A minibinder against an archaeal flavodoxin

The target is a flavodoxin from Archaea, a member of a family of small electron carriers that use a flavin cofactor. Its sequence is: MSEIAIVYWSGTGNTEMMAKAIKEGIESSGGVALLKSVENAGLDDIKDAKAIVLGSPAMGAEELSEEMESFVSKMEKEGIKDKVAGAFGSYGWGDGQWMRDFVDRLRNDGFGVVGDGLMINSTPDEEGLERCREYGRMILKEIK

The site consists mostly of surface loops, rich in glycine, with an aromatic side chain and several acidic ones among them. The binder is a helical miniprotein of 75 residues, and its starting sequence is: GLDFDSLDGKSDEVQHALLLSEFLRLAKIPEPSKNERIAFVKSYRLMKKIYKRNAKLRKYQAGLEAIFDAMKRPQ

This is the structural model for those sequences.
Amino acid sequence: MSEIAIVYWSGTGNTEMMAKAIKEGIESSGGVALLKSVENAGLDDIKDAKAIVLGSPAMGAEELSEEMESFVSKMEKEGIKDKVAGAFGSYGWGDGQWMRDFVDRLRNDGFGVVGDGLMINSTPDEEGLERCREYGRMILKEIK
Amino acid sequence: GLDFDSLDGKSDEVQHALLLSEFLRLAKIPEPSKNERIAFVKSYRLMKKIYKRNAKLRKYQAGLEAIFDAMKRPQ
């Protein structure tokens, strides 16, 4: 099983670009990361991971996607906790409230969330992708 | 625009009226600025919180949701 599991939902591809760059950052520093869209992921993909990295764009009025909401609810029901966590996603409108809420939720669920979550407005440019790679490196550092 | 911090201490009806006025004003802007987009999302989000706690005001929710969805760009 991979030490780090990245699970994400993406509508227009922006959050997927972020997820791939986070994986690149982890692997460039010698880590091993599982990367799955939330539709293809189950709790068995994350139960033995040392870190989970969860991604959703801002949907509606600063909400997680329904798919990521369902996945996090399943994690909570099964009592998955006591891991390093990352949170990430893109947004178009709004001020990032969905990410602040997501990080607070994960901390209340018993995860050690790295930073304040990583959010990028709209399509990641090269500077944004480098922020994603650095976030991956930070997560790897927290589990070594 | 509306100072959202000024809503503290006002009744739900007054808060809703101020938020609705701001929301509808922003909905008419063809190319809103970054700050106008933030205010648009926030005005709707705060009205949704009012609808959870105040059943008399929920009658507005469906129409405002339609306006919100039509204006906001998908991610």
């Amino acid at each position: 099983m991979s030490e780090i599991a990245i699970v994400y939902w993406s509508g227009t591809g922006n959050t997927e670009m972020m997820a791939k760059a986070i994986k690149e950052g982890i692997e460039s520093s010698g880590g091993v990361a599982l990367l799955k869209s939330v539709e293809n992921a189950g709790l068995d993909d994350i139960k033995d991971a040392k870190a989970i990295v969860l991604g959703s764009p801002a949907m509606g009025a600063e909400e997680l996607s329904e798919e990521m909401e369902s996945f996090v609810s399943k994690m909570e029901k099964e009592g998955i906790k006591d891991k390093v966590a990352g949170a990430f996603g893109s947004y178009g409108w709004g001020d990032g409230q969905w990410m602040r809420d997501f990080v607070d939720r994960l901390r209340n669920d018993g995860f050690g969330v790295v930073g304040d979550g990583l959010m990028i407005n709209s399509t990641p440019d090269e500077e944004g992708l480098e922020r994603c790679r650095e976030y991956g490196r930070m997560i790897l550092k927290e589990i070594k | 625009g509306l100072d959202f911090d000024s809503l503290d201490g006002k009744s739900d009806e007054v808060q809703h009226a101020l938020l609705l006025s701001e929301f509808l004003r922003l909905a008419k802007i063809p190319e809103p600025s970054k700050n106008e987009r933030i205010a648009f999302v926030k005005s709707y989000r705060l009205m949704k919180k009012i609808y959870k706690r105040n059943a008399k005001l929920r009658k507005y929710q469906a129409g405002l949701e339609a306006i919100f969805d039509a204006m906001k760009r998908p991610q």

All structures and binding outcomes here are model predictions, so experiments might show something different.

In the starting complex, the binder's second helix lies across the site. From this helix, R37, F40 and V41 touch target W93, as do binder loop residues P32, K72 and R73. Binder V41, Y44 and F68 meet the target loop around A61, while R45 and K48 reach its acidic residues, E62 and E63. At the end of the binder's tail, Q75 forms a hydrogen bond through its backbone to target T12. Each mutant is made from the running best and compared with it, beginning with this design.

Mutant 1. It would seem that K48L leaves predicted affinity for the target lower. Binder K48, on the second helix, forms a salt bridge with target E63. Leucine has no charge to offer the glutamate, so losing that pairing is a plausible cause, although the mutant cannot be placed on the target reliably. The starting design remains the running best.

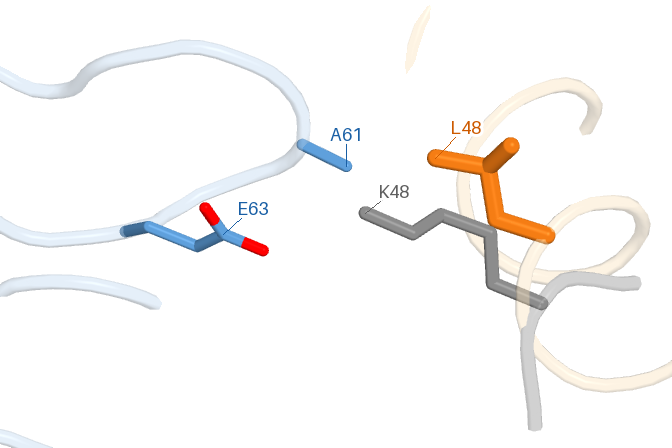
K48L is shown near target A61 and E63, with the old side chain in gray, the new one in orange and target residues in blue. These views use one predicted model apiece and draw its polar contacts as dashes; some don't hold up in repeat predictions, and the text doesn't count them.

Mutant 2. Computationally, the binder carrying I38E binds comparably to the running best. Binder I38, also on the second helix, rests against target G94 and D95, and glutamate keeps both contacts. An acid beside an aspartate might be expected to repel it, but perhaps the flexible side chain turns its charge toward water. The swap is not kept.

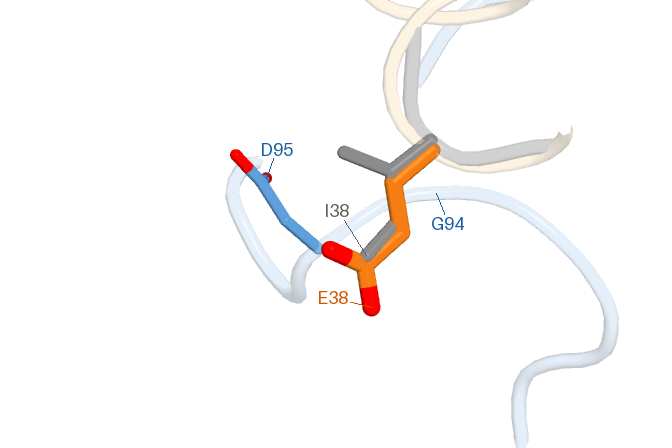
I38E is shown with target G94 and D95.

Mutant 3. V41W and K72W together likely make a poorer binder than the running best. Binder V41 sits between target A61, W93 and G94, while K72, in the tail, touches W93 and hydrogen-bonds to the backbone of target G60. With two tryptophans, no dependable binding arrangement emerges. Crowding is a reasonable guess, but this mutant cannot assign the loss to either swap, and both are dropped.

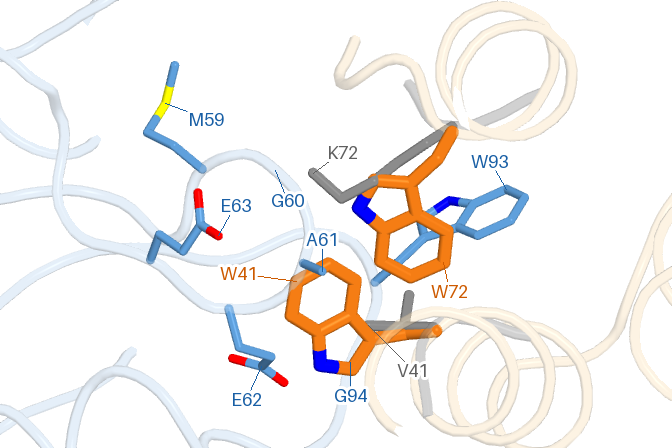
The V41W and K72W mutant is laid onto the earlier design's pose, with target M59, G60, A61, E62, E63, W93 and G94 drawn.

Mutant 4. Following R73P, predicted binding to the target is enhanced. Both arginine and proline at this tail position lie against target W93, and neighboring binder K72 loses its hydrogen bond to target G60. Proline offers a compact nonpolar ring that suits an aromatic face, and it also restricts the backbone. Either property could outweigh the lost bond. R73P is carried forward in the new running best.

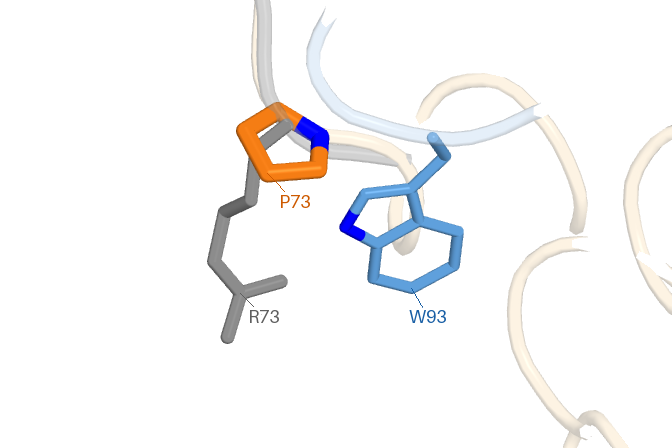
R73P is shown with target W93.

Mutant 5. I38N appears to leave modelled affinity lower. In the running best, binder I38 touches target D95, and asparagine does the same. The new side chain has less nonpolar surface and is generally less comfortable in a helix, which may matter, but the contacts themselves do not explain the decline. Isoleucine stays.

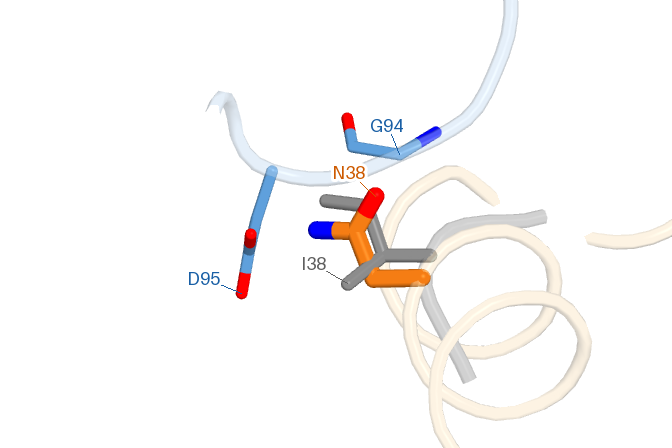
I38N is shown with target G94 and D95.

Mutant 6. Computationally, the binder carrying R37S binds far less favorably than the running best. Binder R37 extends from the second helix to target W93, where arginine can lay its long chain and flat charged end along the ring. Serine is probably too short to supply that surface. The mutant's position on the target is too uncertain to check this, and R37 is retained.

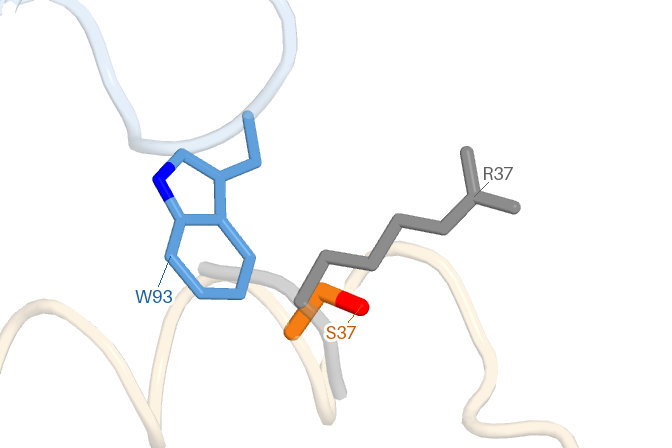
R37S is shown with target W93.

Mutant 7. With R37A and K48R, the binder is likely poorer than the running best. Alanine at binder position 37 still touches target W93, and arginine at 48 preserves the salt bridge with target E63. Reduced coverage of the tryptophan would fit the serine result, but the swaps arrive together and their effects cannot be separated. Neither is kept.

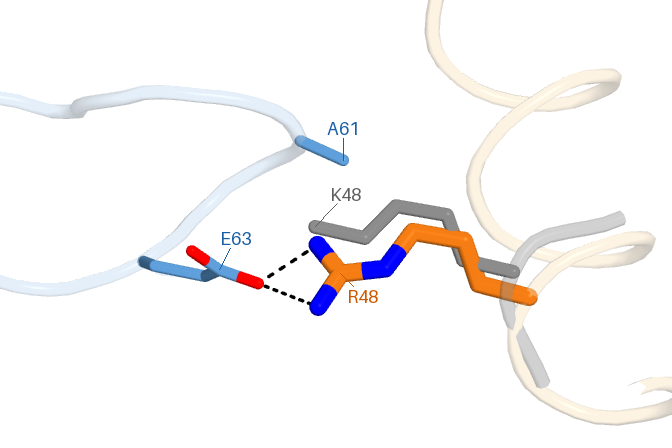
K48R is shown with target A61 and E63.

Mutant 8. Following I38Q, computed binding is reduced. Glutamine keeps the contact with target D95, its backbone gains a hydrogen bond to the backbone of target W93, and binder P74 also reaches W93. However, binder V41 and F68 lose target A61, and K72 comes away from W93. The interface seems to shift, giving up more in packing than it recovers from the new bond. The running best is unchanged.

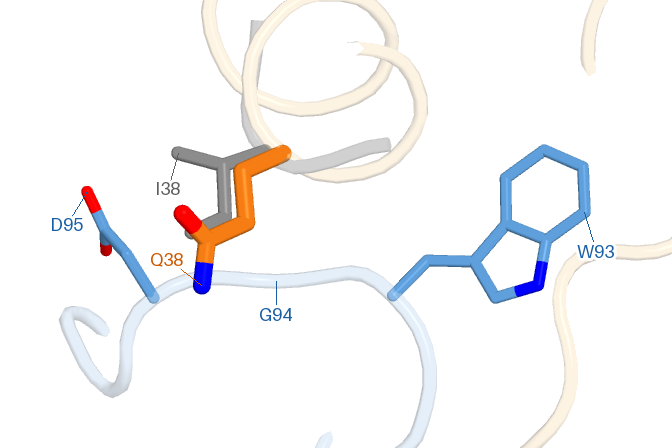
I38Q is shown with target W93, G94 and D95.

Mutant 9. It would seem that P73Y leaves predicted affinity much lower. Binder P73 lies against target W93, whereas the tyrosine mutant has no trustworthy modelled placement. Aromatic rings often pair well, but here the larger ring may not fit, and the tail also loses the restraint that proline provides. Proline stays.

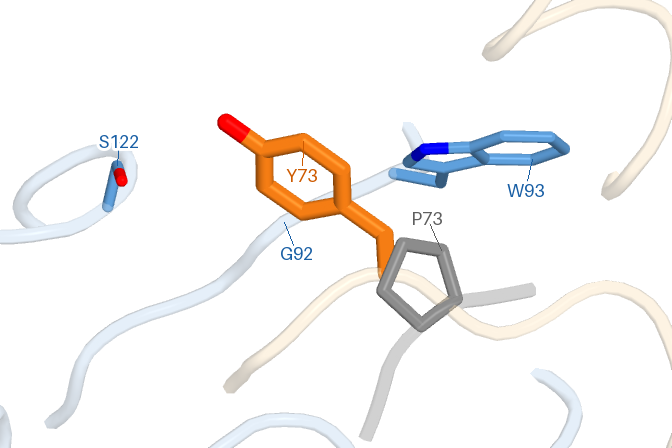
P73Y is shown with target G92, W93 and S122.

Mutant 10. Computationally, the binder carrying M71R and K72V binds more favorably than the running best. Binder position 71 ends the third helix and 72 begins the tail, and both touch target W93 before and after the swaps. Farther along, binder P74 gains contact with target T12 and Q75 with target G92, while binder R45 loses target Q97 and F68 loses target A61. The tail may settle more snugly, though neither swap can claim the gain alone. Both join R73P in the running best.

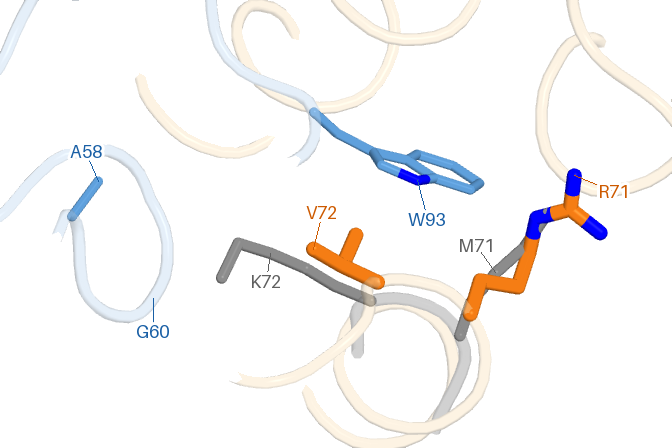
M71R and K72V are shown with target A58, G60 and W93.

Mutant 11. R37Q likely puts the binder on par with the running best. Glutamine maintains the contact with target W93. Elsewhere, binder I38 reaches target G94, F68 regains target A61, and Q75 forms a hydrogen bond with target G11, backbone to backbone. Taken with the serine and alanine mutants, this suggests that length matters more than positive charge at position 37. The running best keeps arginine.

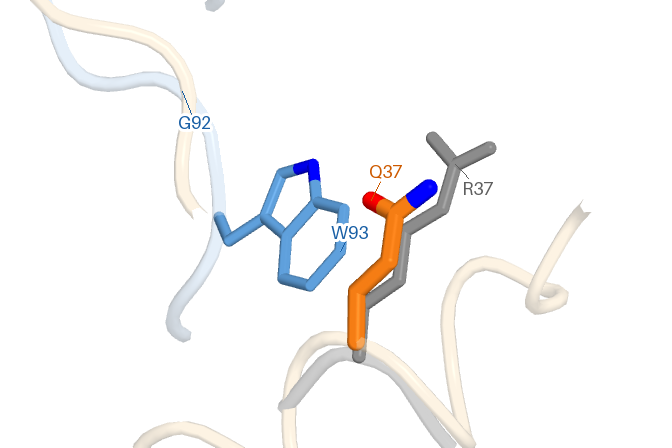
R37Q is shown with target G92 and W93.

Mutant 12. Following Y44M, modelled binding is enhanced. On the binder's second helix, methionine rests against target A61 just as tyrosine does. Around it, binder V41 gains target E62, R45 recovers target Q97, and F68 returns to A61. A slimmer, flexible nonpolar side chain may let the helices fit more closely around this loop. Y44M is carried forward.

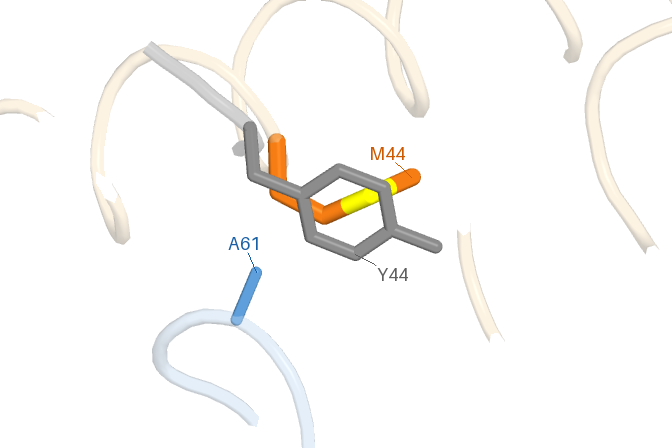
Y44M is shown with target A61.

Mutant 13. F68R appears to leave predicted affinity far lower. Binder F68, on the third helix, covers target G60 and A61, while arginine touches only G60. Binder V41 and M44 also lose A61, and added packing between binder K48 and target E63 does not appear to compensate. The charge probably disrupts a small nonpolar cluster around the alanine's methyl group. Phenylalanine stays.

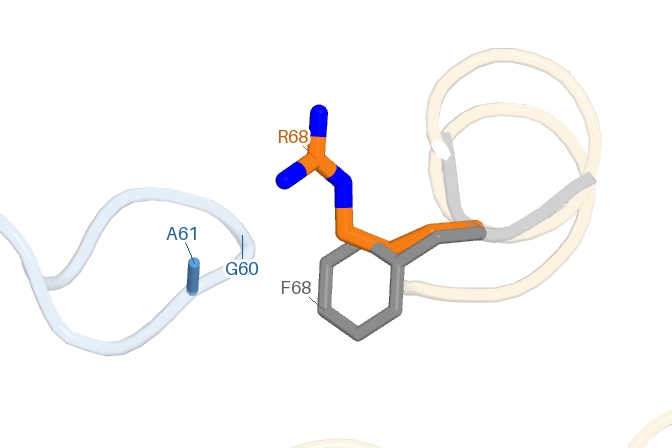
F68R is shown with target G60 and A61.

Mutant 14. Computationally, the binder carrying P74H binds about as well as the running best. Binder P74, in the tail, lies against target T12, which histidine only grazes. That contact therefore seems to contribute little, and proline appears less important here than at position 73. The swap is not adopted.

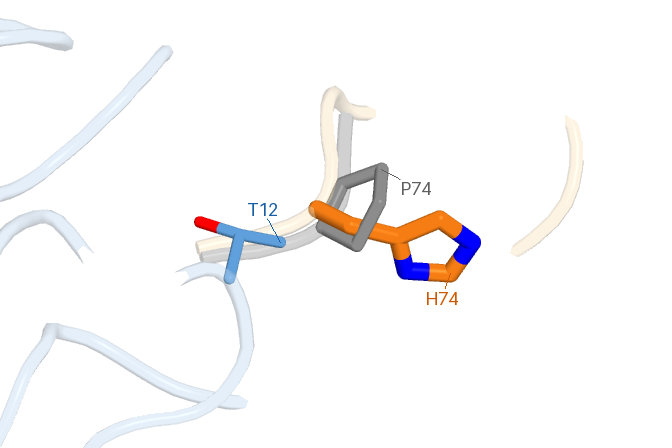
P74H is shown with target T12.

Mutant 15. With A62K, the binder is likely level with the running best. Binder position 62 lies on the third helix, and neither alanine nor lysine makes a persistent contact with the target. The added length and charge presumably stay clear of the interface. Alanine is retained.

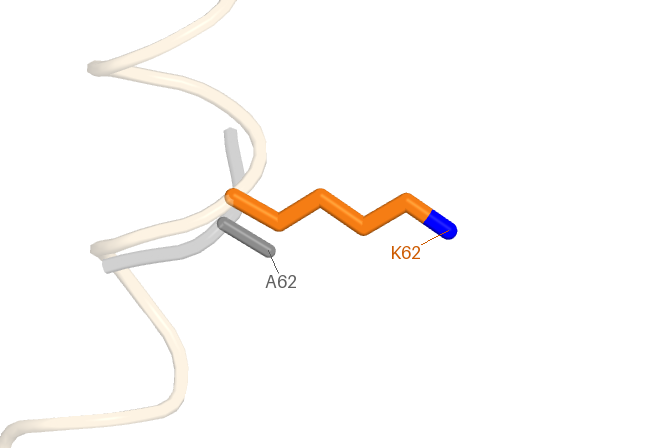
A62K is shown, with no target residue close enough to be drawn.

Mutant 16. Following V72W, predicted binding is sharply reduced. Binder V72 sits against target W93, but tryptophan moves over to target A58 and M59, while binder I38 gains a backbone hydrogen bond with W93. The large ring probably cannot fit where valine does and disturbs the tail. This agrees with mutant 3, although it does not show how the loss was shared there. Valine stays.

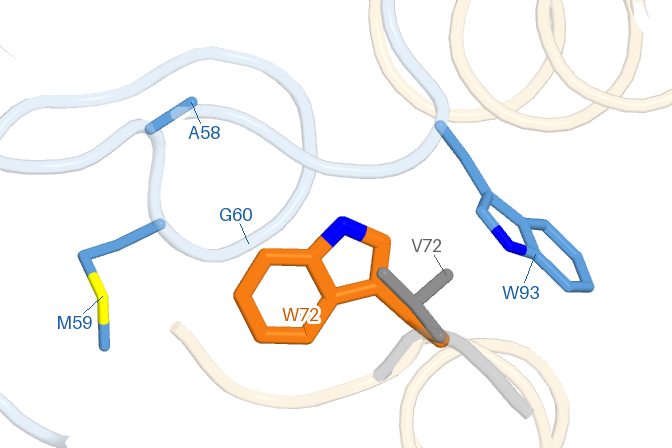
V72W is shown with target A58, M59, G60 and W93.

Mutant 17. It would seem that V72S leaves computed affinity about where it was. Serine makes only a glancing contact with target W93, while binder Q75 gains a hydrogen bond to the backbone of target Y91. That bond may offset the lost packing, or position 72 may mainly need to avoid a bulky ring. The running best keeps valine.

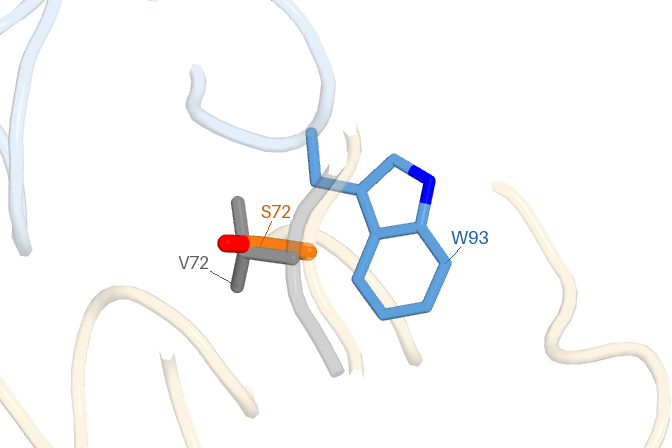
V72S is shown with target W93.

Mutant 18. Computationally, the binder carrying V41K binds much less favorably than the running best. Binder V41 nestles among target A61, E62, W93 and G94. Lysine forms a salt bridge with E62 and hydrogen bonds to the backbones of target G60 and W93, but gives up A61 and G94. Binder R45 also loses A61, P74 leaves target T12, and Q75 loses its hydrogen bond to target S90. Fitting a long, charged group into this space, away from water, probably costs more than its new bonds repay. The swap is dropped.

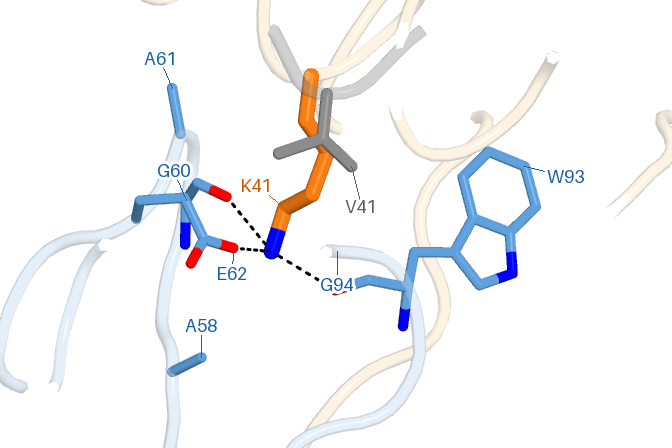
V41K is shown with target A58, G60, A61, E62, W93 and G94.

The best design overall is mutant 12, which carries Y44M, M71R, K72V and R73P. It is predicted to bind far better than the starting design, and its interface is modelled with confidence. Its sequence is: GLDFDSLDGKSDEVQHALLLSEFLRLAKIPEPSKNERIAFVKSMRLMKKIYKRNAKLRKYQAGLEAIFDARVPPQ

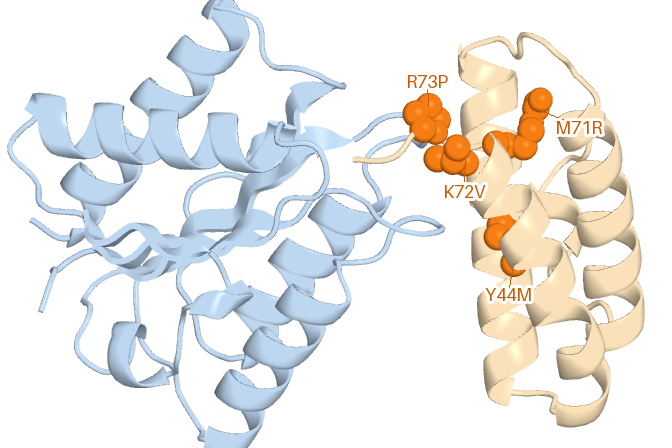
The whole final complex is shown with the target in pale blue, the binder in pale orange and the side chains that differ from the start as orange spheres.

The predictions favor a binder that surrounds target W93, here with P32, R37, F40, V41, V72 and P73. Binder position 37 appears to need a long side chain, either arginine or glutamine, and proline is the best residue tried at 73. Valine and serine both suit position 72, although the gain with valine is seen only alongside M71R. At 38, glutamate matches isoleucine in the starting design, while asparagine and glutamine fall behind in a later one, so no simple polarity rule applies.

Around target A61, the predictions favor close nonpolar packing from the binder: compact valine at 41, methionine over tyrosine at 44, and phenylalanine at 68. Positive charge is favored at binder position 48, opposite target E63. The tail extends the interface to target T12 and S90 through Q75, while binder positions 74 and 62 tolerate the swaps tried.

The largest predicted losses come from positive charge at binder position 41 or 68, a large aromatic ring at 72 or 73, and shortening 37 to serine. In these models, an extra hydrogen bond or salt bridge is a poor trade when it disturbs the packing around target W93 and A61.